Biochemist: I have a nanobody against a HigB family toxin from Pseudomonadota, the toxin half of a toxin-antitoxin pair. Numbering is sequential along each chain.
Target sequence: MTHIISYGSISAFIKKHPGSKTSLNTWYQLTSKNNFPNYNALKEIFPSADVVKNDKGVSLTVFNIHGNKYRLIAAIHYNRNKLYIREILTHDEYDKGKWKSN
Starting nanobody: QVQLVESGGGLVQAGGSLTLSCVASGRTFRLKTMGWFRQAPGKEREFVAAISLSDGSTNYADSVKGRFTISRDDAKNTVYLQMNSLKPEETAVYYCAAMNIDKLQMQPELVAYWGQGTQVTVSS

Backbone model:
């Protein structure tokens, strides 16, 4: 069971983008109900997940939400079963790259 | 590792019928849901139908309910899509899809394996 930090960012994004509700709720349910000992275990549940680096070289995990319309960026601490939601973005916001400096 | 191969596509008159097949091969024991998506030119891939490999329950897009039927043959690792009363707007490439999770509301980002697609063309 993965402990997800910052559920409030999901609620806020759904208010702004109501079409994201079902997919974000599915992501939350799948993530919270599973244990992920490593990235390979994560990819078994989330095949489209990818690892990226921000400008400081920190490894983050990006999830596709609702096909390719939205991106959820998380910091995952596999050894503690904790996931921190950093940002939830539209595809266009993600491509602009401002998330890299945060 | 799983491979999905579709067949049965082709040209059909409006009001006609086609049966699509999707054969799964490889390490198929982890597959929990199989289904179909379709993509018309210039459009996003959209859900058509799903079947649970655990209990055989099904889900359909509203636009195809009552006309399309998804079924499976576990002995052959094959899923079928029977398409009846076809309309010209159903012209698309149809993709077989499989997930490692048991969820009838298939979402493209959760699909672990895609087939290469089979063309269905419905002429008026």
């Amino acid at each position: 069971m993965t402990h997800i930090i910052s559920y409030g960012s999901i609620s806020a994004f759904i208010k702004k983008h109501p079409g994201s509700k079902t997919s974000l709720n599915t992501w939350y349910q799948l993530t919270s109900k599973n244990n992920f000992p490593n990235y390979n275990a994560l990819k078994e549940i989330f095949p489209s997940a990818d690892v990226v680096k921000n400008d400081k070289g920190v490894s983050l995990t990006v999830f596709n939400i609702h096909g390719n319309k939205y991106r959820l960026i998380a910091a995952i601490h596999y050894n503690r079963n904790k996931l921190y939601i950093r940002e939830i973005l539209t595809h266009d916001e993600y491509d602009k790259g401002k998330w890299k400096s945060n | 590792q799983v491979q999905l191969v579709e067949s049965g596509g082709g040209l059909v008159q409006a009001g006609g019928s086609l049966t699509l097949s999707c054969v799964a091969s490889g390490r198929t024991f982890r597959l929990k849901t199989m289904g179909w998506f379709r993509q018309a030119p210039g459009k996003e891939r959209e859900f058509v139908a799903a079947i649970s490999l655990s209990d055989g329950s099904t889900n359909y897009a509203d636009s195809v309910k009552g006309r399309f039927t998804i079924s499976r043959d576990d002995a052959k690792n094959t899923v079928y899509l029977q398409m009846n009363s076809l309309k010209p707007e159903e012209t698309a490439v149809y993709y077989c899809a499989a997930m490692n999770i048991d969820k009838l509301q298939m979402q493209p980002e959760l699909v672990a394996y895609w087939g290469q697609g089979t063309q269905v063309t419905v002429s008026s």
How does the starting design sit?

Structural biologist: Mostly through its long CDR3. The computed interface covers target helix residues T22 to K33 plus E44 and I45, the F46-P47-S48 loop, and the stretch from N64 to G67. Binder R30, in CDR1, forms a salt bridge with target E44. In CDR3, N100 hydrogen-bonds to E44's backbone, I101 rests on L30, K103 lies against T26, and Q107 reaches S23 and T26. P108 touches G67, E109 grips S48 and N64 to G67, L110 sits between L30 and F46, and A112 meets P47. The structures and the outcomes alike come from models; no experiment has checked any of these effects.

Biochemist: That design is our first template, then. What does the E109Q mutation in CDR3 do?

Structural biologist: It scores far below the template. E109's side chain hydrogen-bonds to the backbone of target H66 and G67, its own backbone bonds to S48, and it packs against N64, I65 and H66. With Q109 the model finds no dependable docking, so no new contacts can be read. Glutamine is nearly the same size but uncharged, so the lost negative charge is the likely problem.

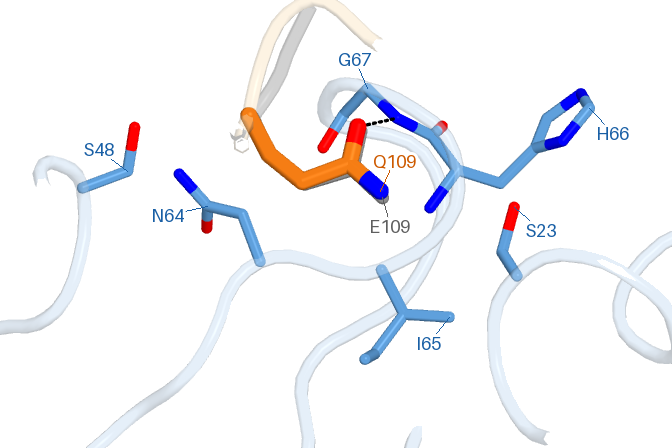
Close-up of E109Q near target residues S48, N64, I65, H66 and G67, with the old side chain gray, the new one orange and the target blue. Here and below, any dashes link polar atoms that lie close in one sampled model; the text follows the consensus of the predictions, so the two can differ.

Biochemist: The template stands. What about P108V+E109D, which keeps the acid but shortens it?

Structural biologist: That candidate also falls far below the template, and again the docking is lost. P108 only touches G67, while E109 holds several target residues. Aspartate's shorter reach may be the trouble, but the two mutations came together, so neither can be blamed alone.

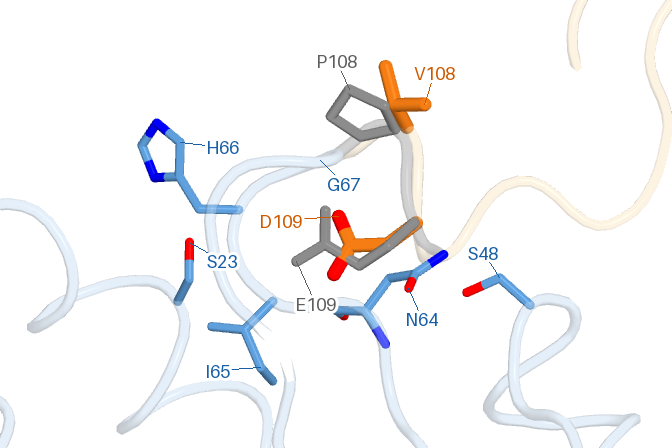
Close-up of P108V+E109D near target residues S48, N64, I65, H66 and G67.

Biochemist: Same template, then. Next is I101P, at the CDR3 position facing target L30.

Structural biologist: This one scores above the template and replaces it. P101 still packs against L30, and K103 gains a hydrogen bond to Q29. In exchange, Q107 loses its packing on T26 and P108 its contact with G67. Proline is less bulky than isoleucine, which may ease the fit, though the contacts alone don't settle it.

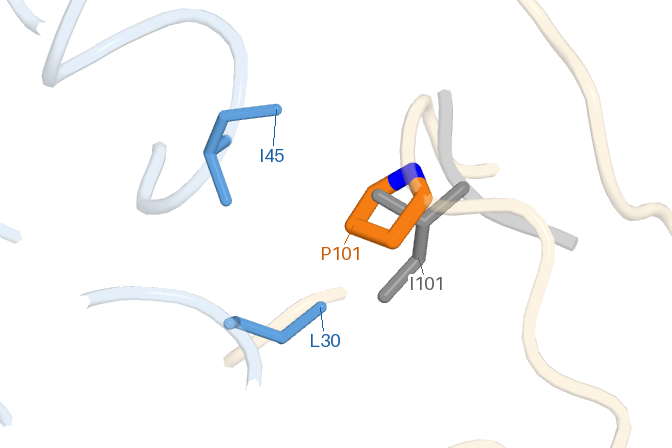
Close-up of I101P near target residues L30 and I45.

Biochemist: With P101 now in the template, how does P101H fare?

Structural biologist: It scores below the template, even though H101 gains contacts. It packs on both L30 and I45 and hydrogen-bonds to I45's backbone, while K103 loses its bond to Q29. Histidine's larger, polar ring may suit this spot poorly, but the contact list doesn't explain the drop.

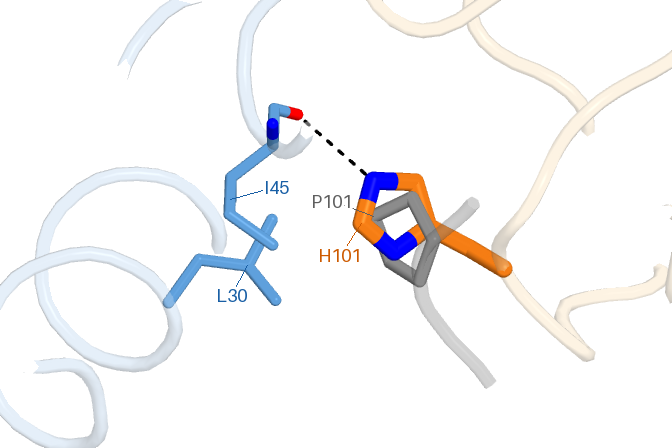
Close-up of P101H near target residues L30 and I45.

Biochemist: We keep P101. Now A112T, at the end of CDR3 near target P47?

Structural biologist: Far below the template. A112 packs against P47; T112 makes only slight contact with P47 and E44. N100 picks up a hydrogen bond to E44's backbone, but that doesn't rescue the score. The extra bulk probably fits badly here.

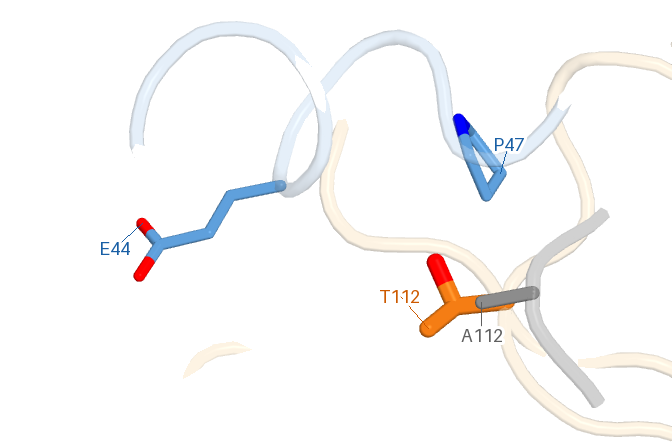
Close-up of A112T near target residues E44 and P47.

Biochemist: And a much larger side chain at the same place, A112W?

Structural biologist: Also far below, this time with no reliable docking at all. Alanine's small contact with P47 gives way to a big aromatic ring, and there may simply be no room for it.

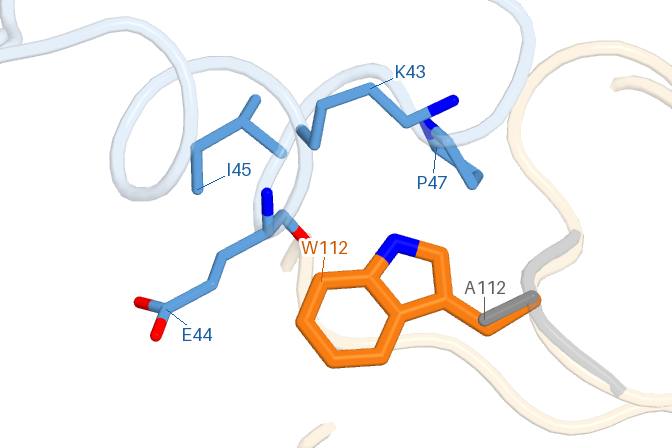
Close-up of A112W, laid onto the earlier design's pose, near target residues K43, E44, I45 and P47.

Biochemist: The template is unchanged. Consider N100K+Q107T: a positive charge near target E44, and a shorter side chain near S23.

Structural biologist: The pair scores far below the template. K100 does form a salt bridge with E44, where N100 had only packed, and P108 regains G67. But Q107's hydrogen bond to S23 is gone, and T107 just grazes that residue. Threonine's shorter reach could be the cost, though the pairing leaves that unproven.

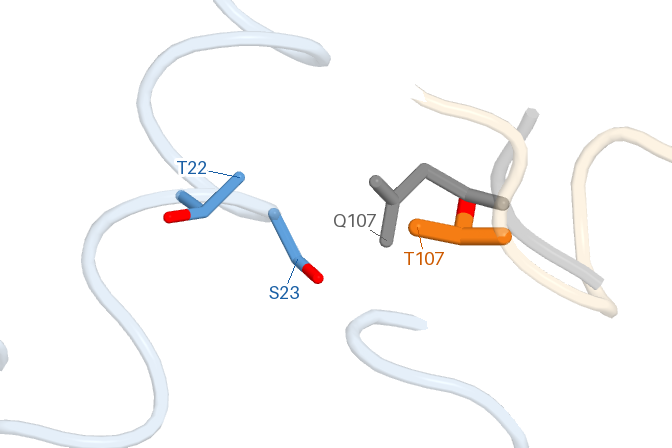
Close-up of Q107T, from the N100K+Q107T candidate, near target residues T22 and S23.

Biochemist: What happens with L110D, between target L30 and F46?

Structural biologist: It drops far below the template, and the docking is no longer dependable. L110 fills a greasy spot against L30 and F46. A charged aspartate is likely to be unwelcome there.

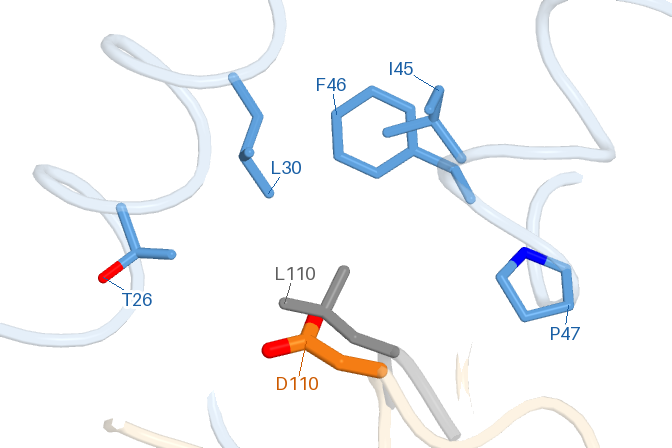
Close-up of L110D, laid onto the earlier design's pose, near target residues L30, I45, F46 and P47.

Biochemist: Next, N100D+P101A, two neighbors at the E44 and L30 end.

Structural biologist: Far below the template, with no trustworthy docking. N100 had packed on E44 and P101 on L30. Putting a negative charge beside the negative E44 probably invites repulsion, but how much P101A contributes is unknown.

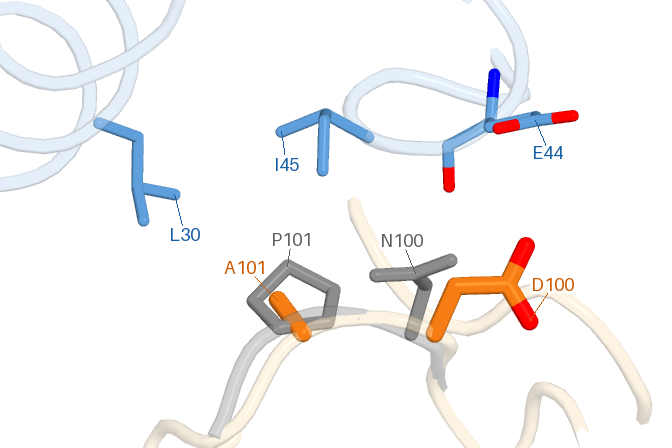
Close-up of N100D+P101A, laid onto the earlier design's pose, near target residues L30, E44 and I45.

Biochemist: Still the template with P101. Now Q107W, a large aromatic in place of glutamine.

Structural biologist: It scores above the template and becomes the new one. Q107 had a single hydrogen bond to S23; W107 instead spreads over T22, S23, T26 and H66. N100 also bonds to E44's backbone, and P108 touches G67 again. The broad ring probably covers more of the target surface than glutamine could.

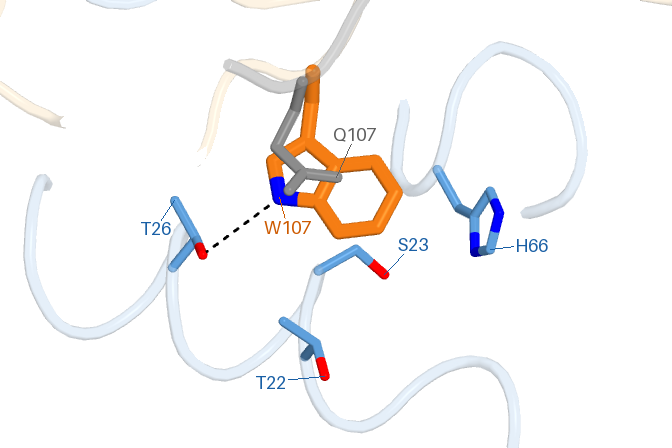
Close-up of Q107W near target residues T22, S23, T26 and H66.

Biochemist: On that W107 template, what does E109G+L110R do?

Structural biologist: It lands far below, and the docking falls apart. Glycine has no side chain to make E109's bonds to H66 and G67, and arginine brings charge to the greasy spot by L30 and F46. Either could be enough; this candidate can't separate them.

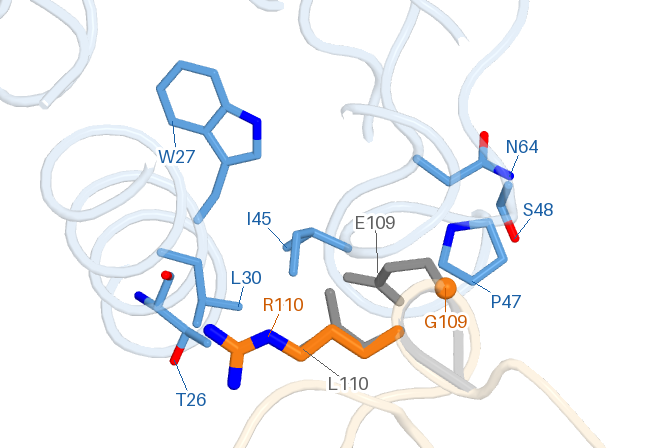
Close-up of E109G+L110R, laid onto the earlier design's pose, near target residues L30, P47, S48 and N64.

Biochemist: Let's leave CDR3. How about R30L in CDR1, opposite target E44?

Structural biologist: Far below the template. R30's salt bridge with E44 disappears, and the new leucine finds no steady partner on the target. N100 also loses its bond to E44's backbone, and P101 its contact with I45. An uncharged side chain can't answer E44's negative charge, which is the likeliest reason.

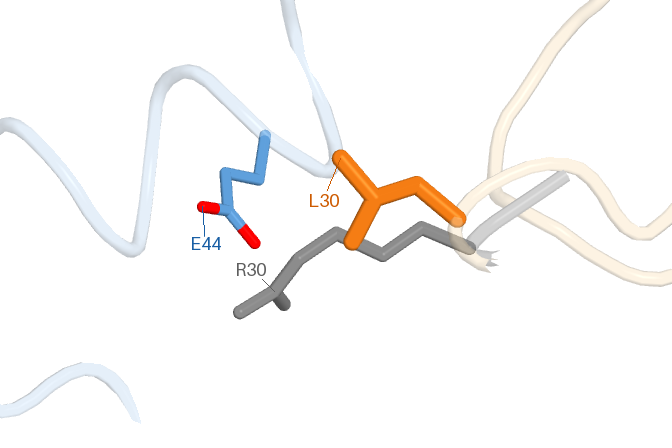
Close-up of R30L near target residue E44.

Biochemist: So R30 stays. Then E109M+A112M, two methionines in CDR3?

Structural biologist: Another candidate far below the template, without a believable docking. Methionine lacks the charge E109 brings to H66 and G67, and it is much bulkier than A112, which now only brushes P47. Which change does the harm can't be told from the pair.

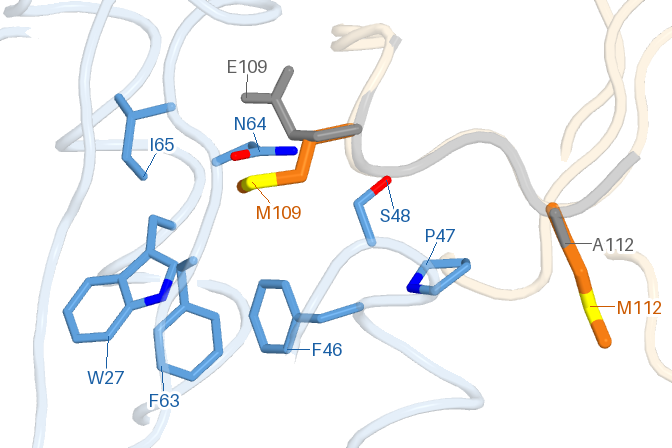
Close-up of E109M+A112M, laid onto the earlier design's pose, near target residues P47, S48, N64 and I65.

Biochemist: Next is N100R+L110M.

Structural biologist: It scores below the template, though the docking survives. R100 keeps the bond to E44's backbone and packs on E44. M110 touches T26 and L30 but gives up F46, and E109 loses both its backbone bond to S48 and its packing on H66. Methionine's different shape may fill the spot less well, but the pair doesn't isolate it.

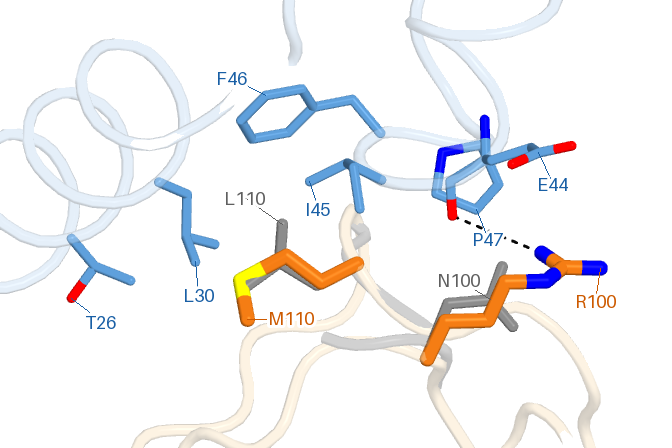
Close-up of N100R+L110M near target residues L30, E44, I45 and F46.

Biochemist: The template holds. What of P101G+K103I, which removes one side chain and makes another greasy?

Structural biologist: It scores far above the template and takes its place. G101 hardly meets L30 and I45, but I103 packs on both T26 and L30, where K103 had packed on T26 and bonded to Q29. D102's backbone now hydrogen-bonds to K33 and Q105 reaches T26, while P108 lets go of G67. A greasy side chain probably suits L30 better than lysine, but credit belongs to the pair.

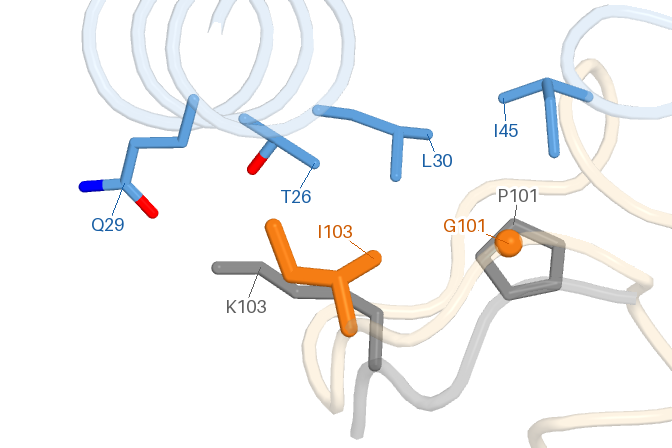
Close-up of P101G+K103I near target residues T26, Q29, L30 and I45.

Biochemist: With G101 and I103 now carried forward, how does L110P do?

Structural biologist: Far below the template, with the docking lost. Proline is greasy too, so polarity can't be the reason. Its smaller, rigid ring may not fill the place against L30 and F46 as leucine does.

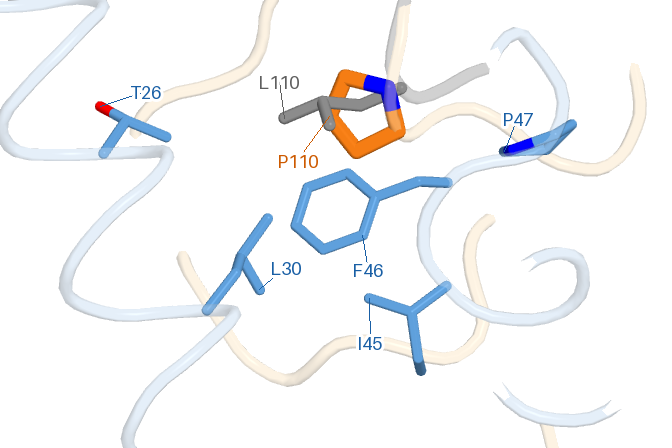
Close-up of L110P near target residues L30, I45, F46 and P47.

Biochemist: And E109R+L110M?

Structural biologist: Far below again, and no docking to rely on. E109R reverses the charge at the residue that holds H66 and G67, which looks the more drastic change, though L110M came with it.

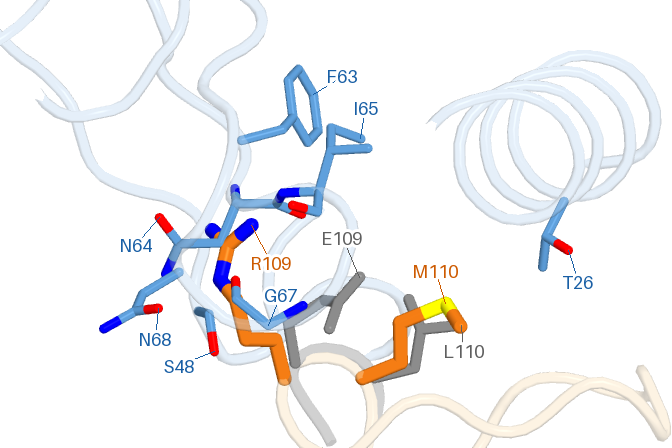
Close-up of E109R+L110M, laid onto the earlier design's pose, near target residues S48, N64, I65 and G67.

Biochemist: Now N100R by itself.

Structural biologist: It scores level with the template, which therefore stays. R100 keeps the bond to E44's backbone and the packing, and trades N100's hydrogen bond with E44 for a salt bridge. One polar contact seems to stand in for the other.

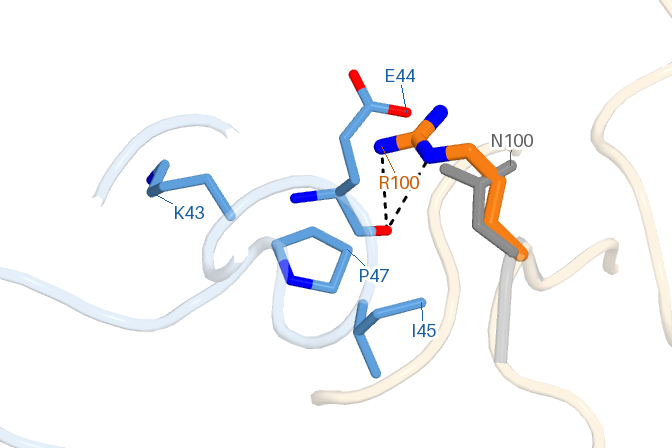
Close-up of N100R near target residues K43, E44 and I45.

Biochemist: Which design is best overall, then?

Structural biologist: The template with G101, I103 and W107, predicted to score far above the starting design, with a confidently modelled interface.
Best design: QVQLVESGGGLVQAGGSLTLSCVASGRTFRLKTMGWFRQAPGKEREFVAAISLSDGSTNYADSVKGRFTISRDDAKNTVYLQMNSLKPEETAVYYCAAMNGDILQMWPELVAYWGQGTQVTVSS

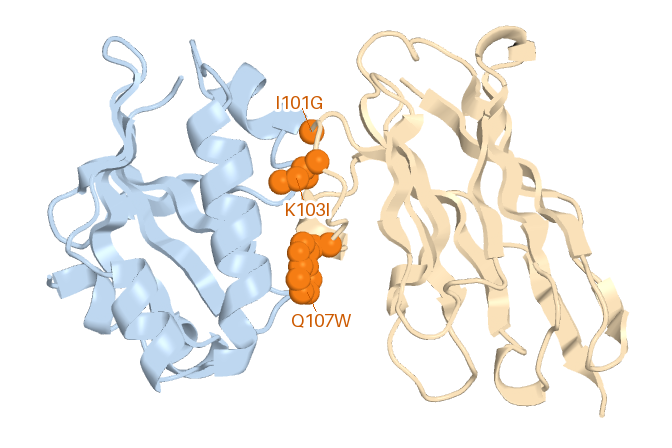
The whole final complex, target pale blue and binder pale orange, with the side chains that differ from the start shown as orange spheres.

Biochemist: So what does this target want from a binder?

Structural biologist: The predictions favor a positive charge at binder position 30, facing target E44. They favor glutamate at 109: Q alone fails, and D, G, M and R all fail in pairs. At 110 they favor leucine against L30 and F46; D and P each fail alone, while M and R do poorly only in company. Position 112 is best left small, since T and W both score far lower.

At 107, a broad aromatic over T22, S23, T26 and H66 is favored over glutamine. Position 103 seems to want a greasy side chain on T26 and L30, and 101 little bulk, but glycine and isoleucine arrived together, so that advice is tentative. At 100, asparagine and arginine look interchangeable beside E44; aspartate is best avoided, though it was only tried in a pair.

The broader lesson is that an added contact doesn't guarantee a better prediction: H101 and K100 both gained one in candidates that scored lower.